# Fitting a minibinder to the RCK domain of a sulfate cotransporter

The surface this binder covers is mostly β-sheet, with a hydrophobic centre and charged residues around its rim. It belongs to the RCK C-terminal domain of sodium/sulfate cotransporter 1 from Chlamydomonas reinhardtii.

Target sequence: LPGNSSRYAKDLLLAVRVLPSSSVVKKKLKDSGLLQQNGFDVTAIYRNGQLIKISDPSIVLDGGDILYVSGELDVVEFVGEEYGL

Starting minibinder, 73 residues: NPLKLVVETKPGVAYVFIDKRNNVYIIDPYGQMISFVAEKKIKSLEEGKKVARKKLKEYVDDVKEIEFFSIGI

Predicted structure:
Amino acid sequence: LPGNSSRYAKDLLLAVRVLPSSSVVKKKLKDSGLLQQNGFDVTAIYRNGQLIKISDPSIVLDGGDILYVSGELDVVEFVGEEYGL
Amino acid sequence: NPLKLVVETKPGVAYVFIDKRNNVYIIDPYGQMISFVAEKKIKSLEEGKKVARKKLKEYVDDVKEIEFFSIGI
Repeated sequence: LPGNSSRYAKDLLLAVRVLPSSSVVKKKLKDSGLLQQNGFDVTAIYRNGQLIKISDPSIVLDGGDILYVSGELDVVEFVGEEYGL
Repeated sequence: NPLKLVVETKPGVAYVFIDKRNNVYIIDPYGQMISFVAEKKIKSLEEGKKVARKKLKEYVDDVKEIEFFSIGI
């Protein structure tokens, strides 16, 4: 079963980039509002070529960070627009 | 404006991501994505590794290490 299928898992694992203009820049992940968005599950951060675990959500977000997020595509796009991702 | 996932593969290493809805996403050592909904709610890192290793055995022989990301926050 290569690739993702919406019939087996409705959510996709997607990457979104924190834009330099994003409201979340320089906020801790736990203070960004992102963890309270339904259907938008942050699973990891990719920064400087490495995946970073977010078990401690006090990590400070930076412009250019890539968030690994699971969710339905339209929900991820909607939340992304709201937060400048 | 979602982007394509970028993960630098390492020999023998699988990457596992689990969300709050019990979806499991695995990137195997060769960069292939496997995704599914786990049969039971995964409540711990050890459970997640066990589930991921069982699934990975269907596809690859050489998983030596599982890097685990999030069971929800």

Target Leu13, Ala44, Leu51 and Tyr68 form that centre, bordered by acidic Asp11 and Asp41 and basic Lys53. Each step changes the parent, meaning the best binder so far, and is judged against it. All structures and binding outcomes here are computed, not observed.

## 1. Leu3Thr and Leu45Glu

Binder loop residue Leu3 rests against target Ala15, and their backbones share a hydrogen bond. Leu45, in the binder's helix, has no steady target contact. Can you tell me whether these changes improve affinity?

Result: Yes, predicted affinity improves, and this design becomes the parent. Thr3 keeps the backbone bond, while Glu45 forms a salt bridge with target Lys53. That charge pair plausibly helps, though neither change is tested alone.

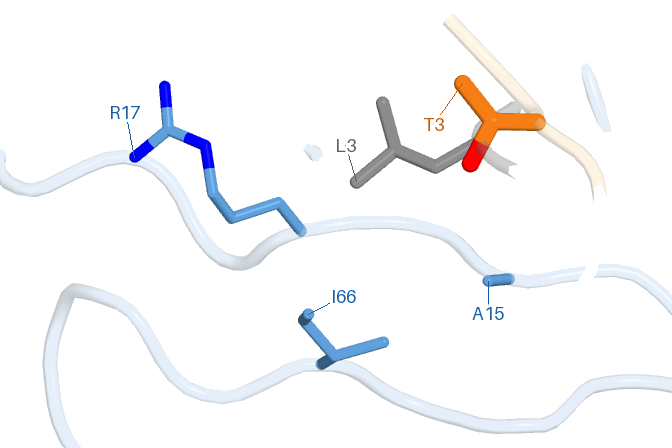
Leu3Thr near target Ala15 and Arg17, with the old side chain gray, the new one orange and target residues blue. In every panel, a dashed line is a polar contact in that particular model; the text goes by what most predictions agree on, which may be fewer bonds.

## 2. Pro2Val, Arg21Met and Ser70Asn

In the binder's loops, Pro2 nestles among target Leu14, Val16, Leu73, Val76 and Glu77, and Arg21 pairs with target Asp11 and Asp41. Binder strand residue Ser70 hydrogen-bonds to the backbone of target Thr43. Keep or toss?

Result: Toss; predicted binding is far worse. The binder finds no reliable placement. Methionine cannot replace arginine's salt bridges, which may contribute.

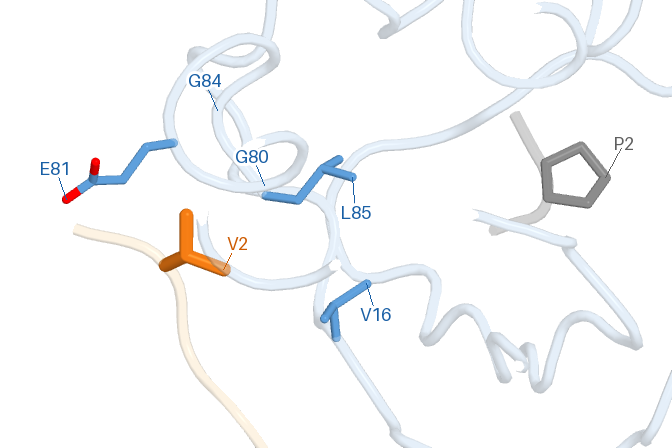
Pro2Val, with the old binder laid onto the new pose, near target Val16, Glu81 and Leu85.

## 3. Lys4Arg and Phe17Thr

Binder loop residue Lys4 only grazes target Ala15. Phe17, on the binder's first strand, sits against target Leu13, Thr43, Ala44, Leu51 and Tyr68. Do these changes improve complementarity?

Result: No, modelled binding worsens sharply, leaving no trustworthy complex. The likelier cause is that small, polar threonine cannot cover the hydrophobic centre as a ring does, although Lys4Arg may share the blame.

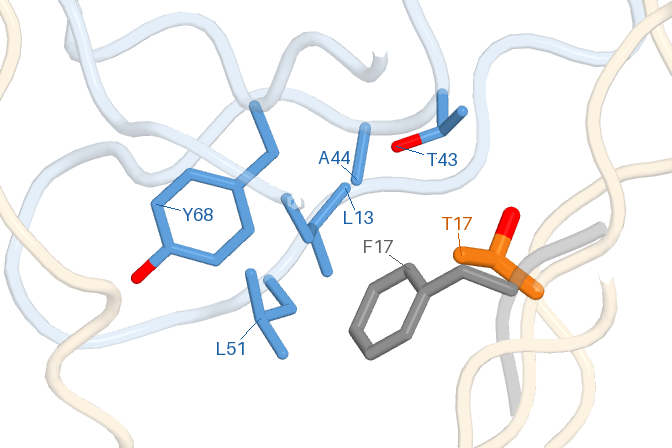
Phe17Thr with target Leu13, Ala44, Leu51 and Tyr68.

## 4. Pro2Tyr and Tyr25His

Binder Pro2 lies between the target's Leu14 strand and Leu73 helix. Tyr25, on the binder's second strand, touches target Leu12, Leu13 and Ser70. Is this pair positive, negative or null for affinity?

Result: Null, most likely; the prediction is about level, and the parent stays. Tyr2 hydrogen-bonds to the backbone of target Leu73 and Glu77, and His25 to target Ser70. Losses elsewhere, including binder Glu45's salt bridge, may offset these gains.

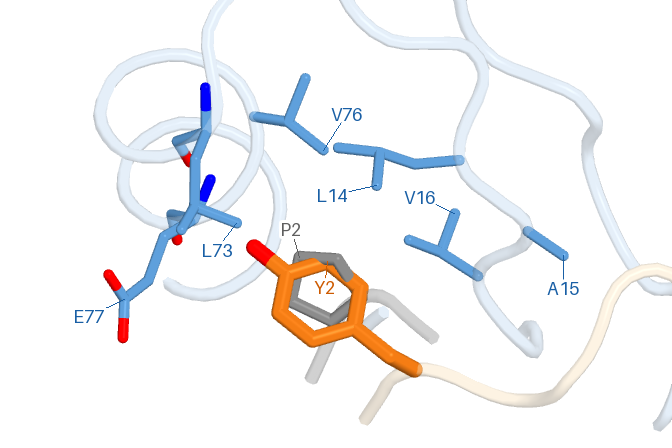
Pro2Tyr with target Val16, Leu73 and Glu77.

## 5. Asn23Lys, Met33Val and Phe69Glu

On the binder's strands, Asn23 hydrogen-bonds to target Asp11, Met33 touches target Leu13, and Phe69 lies along target Leu51, Ile52 and Lys53. Would you expect affinity to improve?

Result: No, predicted affinity drops steeply, and the binder's position becomes uncertain. Shortening one hydrophobic side chain and putting a charge in place of another may weaken packing, but the three effects cannot be separated.

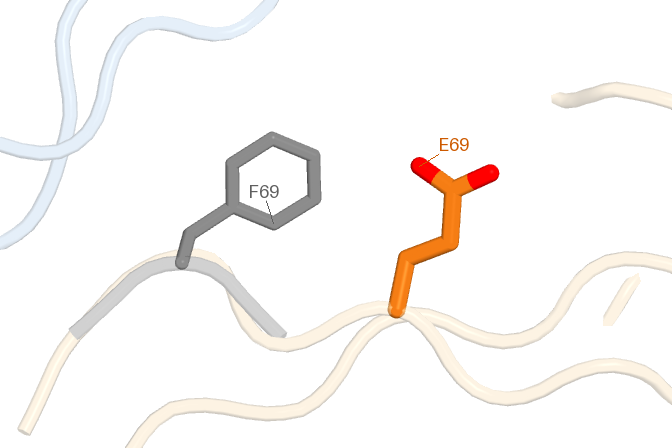
Phe69Glu, with the old binder laid onto the new pose and no target residue close enough to draw.

## 6. Leu5Trp and Lys20Arg

In the binder's loops, Leu5 contacts target Leu13, Leu14, Ala15 and Tyr68, while Lys20 hydrogen-bonds with target Leu35 and Asp41. For binding, do we keep or toss?

Result: Toss; computed binding is much worse. No dependable arrangement emerges. Tryptophan may be too bulky for leucine's niche, though the arginine could also matter.

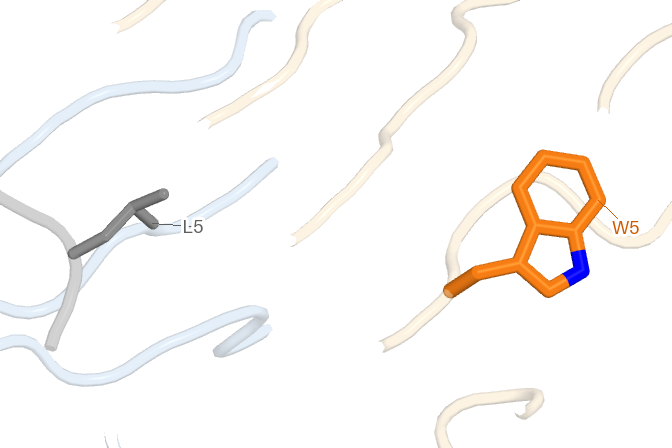
Leu5Trp, with the old binder laid onto the new pose and no target residue within drawing range.

## 7. Tyr25His and Ile73Phe

Binder Tyr25 leans on target Leu12, Leu13 and Ser70. Ile73, the binder's C-terminal residue, touches target Leu35 and Ile54. Do the surfaces now fit better?

Result: No, predicted binding is essentially unchanged, so the parent stays. His25 again bonds to target Ser70, and Phe73 adds contacts with target Asp56 and Pro57 and a backbone bond with Val42. Binder Arg21 loses its bridge to target Asp41, perhaps helping to cancel the gains.

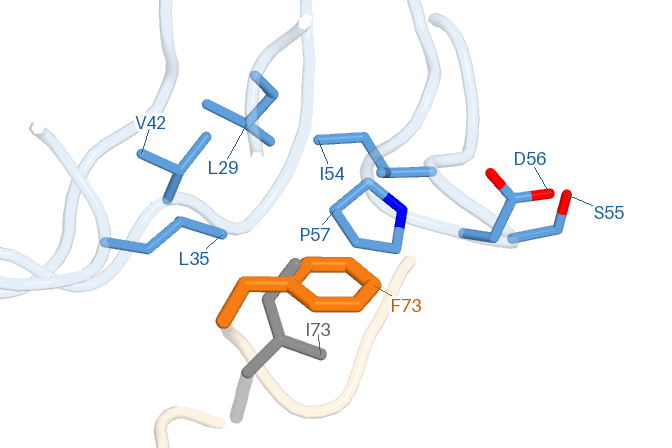
Ile73Phe with target Leu35, Val42, Ile54 and Pro57.

## 8. Arg21Lys and Tyr25Ile

Binder Arg21 bridges target Asp11 and Asp41, and binder Tyr25 covers target Leu12, Leu13 and Ser70. How would you rate these changes: positive, negative or null?

Result: Negative, most likely, for predicted affinity. Lys21 pairs only with target Asp11, and Ile25 touches only target Leu13. Both replacements seem to span less of the surface than the side chains they replace.

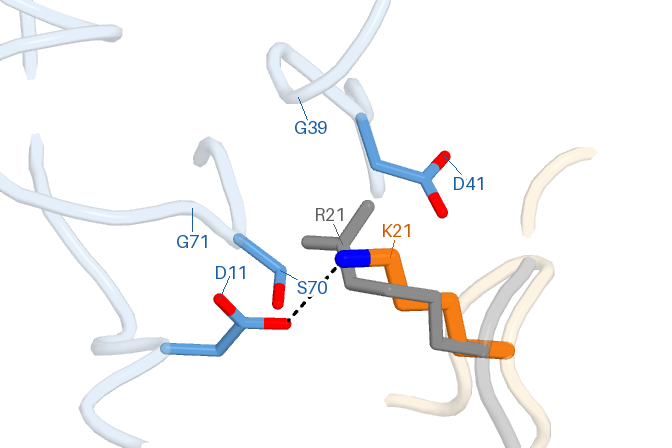
Arg21Lys with target Asp11 and Asp41.

## 9. Tyr25Asn and Glu45Arg

Binder Tyr25 sets its ring against target Leu12 and Leu13, while binder Glu45 pairs with target Lys53. Could you say whether affinity improves?

Result: No, computed affinity falls a long way, and no convincing complex forms. Arginine would be expected to repel target Lys53, and asparagine offers the leucines little surface. Either could be responsible.

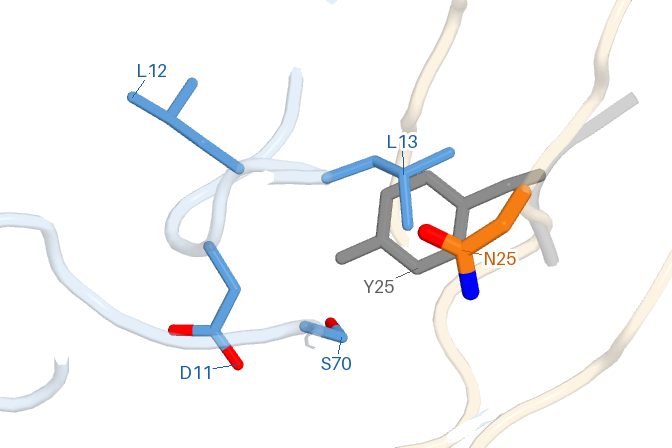
Tyr25Asn with target Leu12, Leu13 and Ser70.

## 10. Arg21His, Phe69Tyr and Ser70Thr

Binder Arg21 engages target Asp11 and Asp41. On the binder's fourth strand, Phe69 meets target Leu51, Ile52 and Lys53, and its neighbour Ser70 bonds to target Thr43. Is this set one to keep or toss?

Result: Toss; modelled binding worsens. His21 has no steady target partner, Tyr69 loses target Ile52, and Thr70 touches target Thr43 without the hydrogen bond. Histidine, shorter than arginine and mostly neutral, is a plausible contributor.

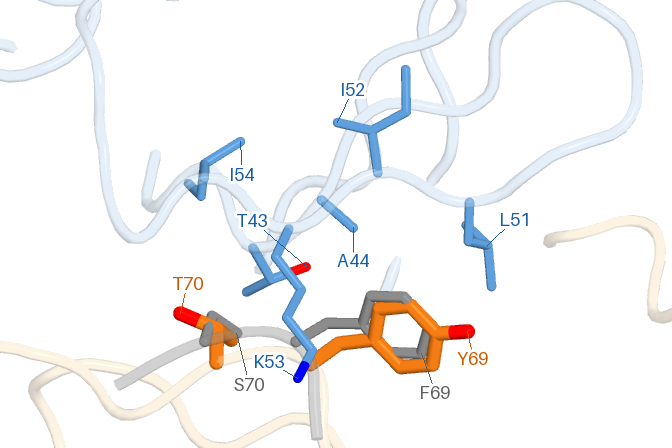
Phe69Tyr and Ser70Thr with target Thr43, Leu51, Ile52 and Lys53.

## 11. Leu5Pro and Tyr25His

Binder Leu5 touches target Leu13, Leu14, Ala15 and Tyr68, and binder Tyr25 meets target Leu12, Leu13 and Ser70. Does complementarity improve?

Result: Yes, predicted binding improves, and both changes pass into the new parent. Pro5 keeps leucine's partners except target Ala15, while His25 retains both target leucines and bonds to target Ser70. Proline may stiffen the loop in a useful shape. Histidine has twice accompanied level outcomes, which hints at proline without isolating it.

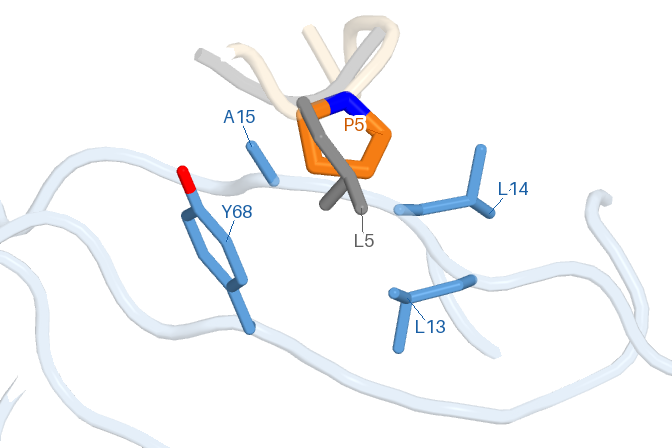
Leu5Pro with target Leu13, Leu14 and Tyr68.

## 12. Glu39Lys and Phe69Tyr

Binder loop residue Glu39 makes no lasting target contact. In this parent, Phe69 touches target Ala44, Leu51, Ile52 and Lys53. Positive, negative or null?

Result: Most likely null for computed affinity, and the parent stays. Lys39 also finds no partner, and Tyr69 keeps the same contacts, suggesting that its hydroxyl adds little.

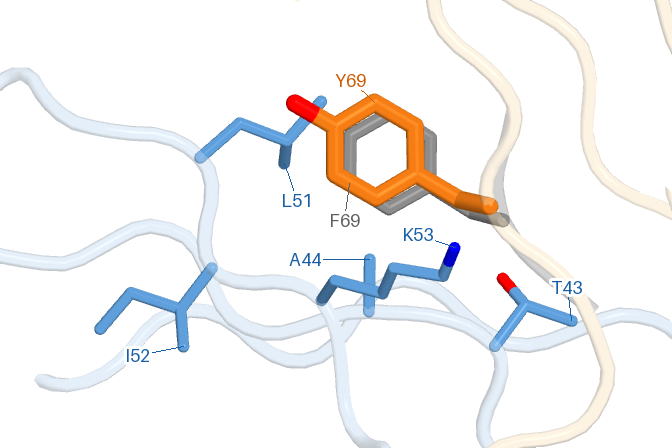
Phe69Tyr with target Ala44, Leu51, Ile52 and Lys53.

## 13. Pro2Arg, Thr3Leu and Asp19Asn

Binder Pro2 touches target Leu14, Val16, Leu73, Val76 and Glu77, and binder Thr3 shares a backbone bond with target Ala15. Binder strand residue Asp19 bonds to target Ser70, close to the like charges of target Asp11 and Asp41. Can you tell me whether affinity rises?

Result: No, predicted affinity drops. Asn19 gains a hydrogen bond to target Asp11 and Leu3 rests on target Ala15, but Arg2 loses target Leu73, and binder Glu45 loses its salt bridge. These losses may outweigh any relief of repulsion.

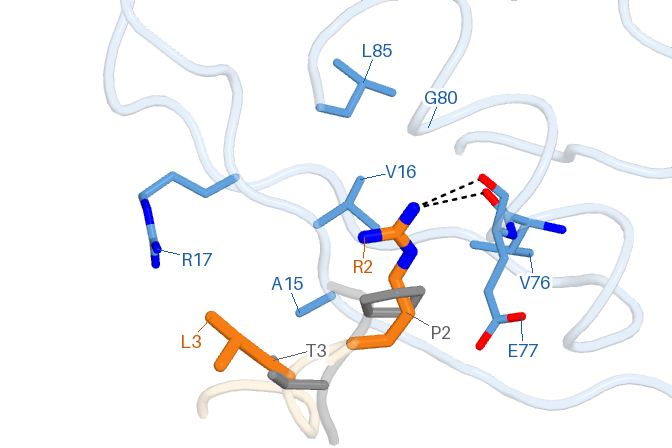
Pro2Arg and Thr3Leu with target Ala15, Val16, Val76 and Glu77.

## 14. Pro2Phe and Pro5Leu

Binder Pro2 sits between the target's Leu14 strand and Leu73 helix, and binder Pro5 meets target Leu13, Leu14 and Tyr68. Keep these replacements, or toss them?

Result: Toss; predicted binding is far worse. Phe2 keeps proline's partners, Leu5 trades target Leu14 for Ala15, and binder Glu45's salt bridge disappears. These contacts hardly explain so large a fall; removing both prolines might loosen the loop.

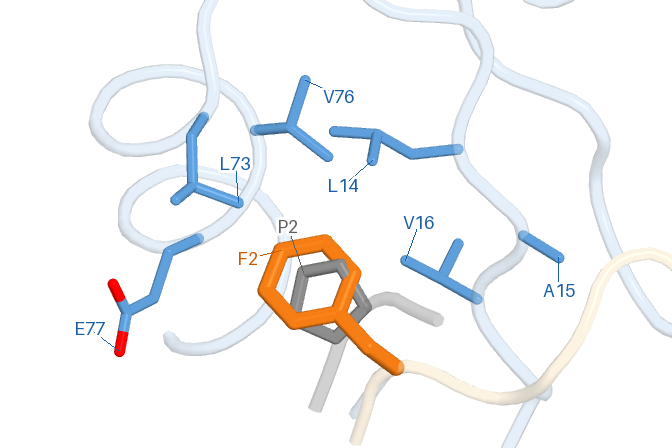
Pro2Phe with target Leu14, Val16, Leu73 and Glu77.

## 15. Pro5Leu, His25Tyr and Phe69Ser

Binder Pro5 and His25 both touch target Leu13, with His25 also bonding to target Ser70. Binder Phe69 covers target Ala44 and Leu51 through Lys53. Does the fit improve?

Result: No, modelled binding is about the same, and the parent stays. Leu5 and Tyr25 resume their earlier contacts, while Ser69 merely brushes target Lys53. New packing by binder Thr3, Val6 and Val7 may compensate. Still, the contacts do not readily explain why undoing step 11 and removing a ring costs so little.

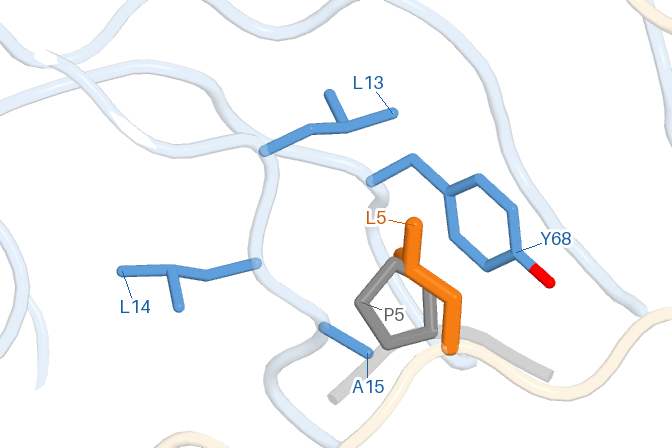
Pro5Leu with target Leu13, Leu14, Ala15 and Tyr68.

## 16. Pro2Tyr, Val6Thr and Ile71Ala

In the binder's loops, Pro2 contacts target Leu14, Val16, Leu73, Val76 and Glu77. Binder Val6 bonds through its backbone to target Tyr68, and binder Ile71 touches target Val42. Is the effect positive, negative or null?

Result: Positive, most likely, for predicted affinity, and all three changes are kept. Tyr2 lies against target Leu14, Leu73 and Glu77, hydrogen-bonding to the last. Thr6 keeps the backbone bond, and Ala71 touches target Asp41. Tyrosine's bond may help, but Pro2Tyr also appears in the level step 4, so the credit belongs to the combination.

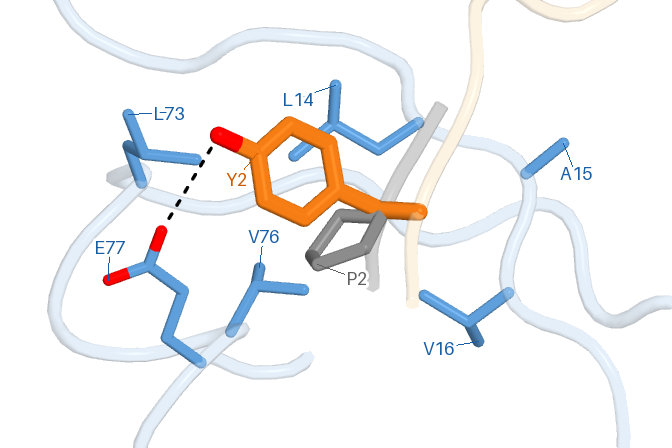
Pro2Tyr with target Leu14, Leu73 and Glu77.

## What this target wants

The best design comes from step 16 and is predicted to bind far better than the start. It carries Pro2Tyr, Leu3Thr, Leu5Pro, Val6Thr, Tyr25His, Leu45Glu and Ile71Ala.

Final sequence: NYTKPTVETKPGVAYVFIDKRNNVHIIDPYGQMISFVAEKKIKSEEEGKKVARKKLKEYVDDVKEIEFFSAGI

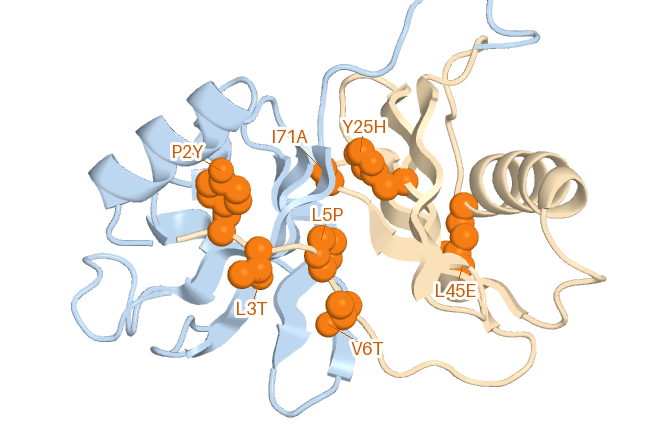
The final complex, with the target pale blue, the binder pale orange and side chains that differ from the start as orange spheres.

The predictions favor covering the target's hydrophobic centre with an aromatic ring at binder position 17, supported by proline or leucine at 5 and histidine or tyrosine at 25. Proline or tyrosine suits binder position 2, while positions 3 and 6 hold target Ala15 and Tyr68 through backbone bonds. Binder Phe69 makes broad contact, yet tyrosine and even serine are tolerated there in some combinations.

Around the rim, the predictions favor opposite charges with enough reach: binder Arg21 for target Asp11 and Asp41, and binder Glu45 for target Lys53.

Because every step combines changes, warnings about single binder positions remain inferences. The predictions argue against shrinking Phe17, replacing Arg21, removing the ring at 25, or placing tryptophan at 5, arginine at 45 or glutamate at 69. They also disfavor phenylalanine at 2 together with leucine at 5.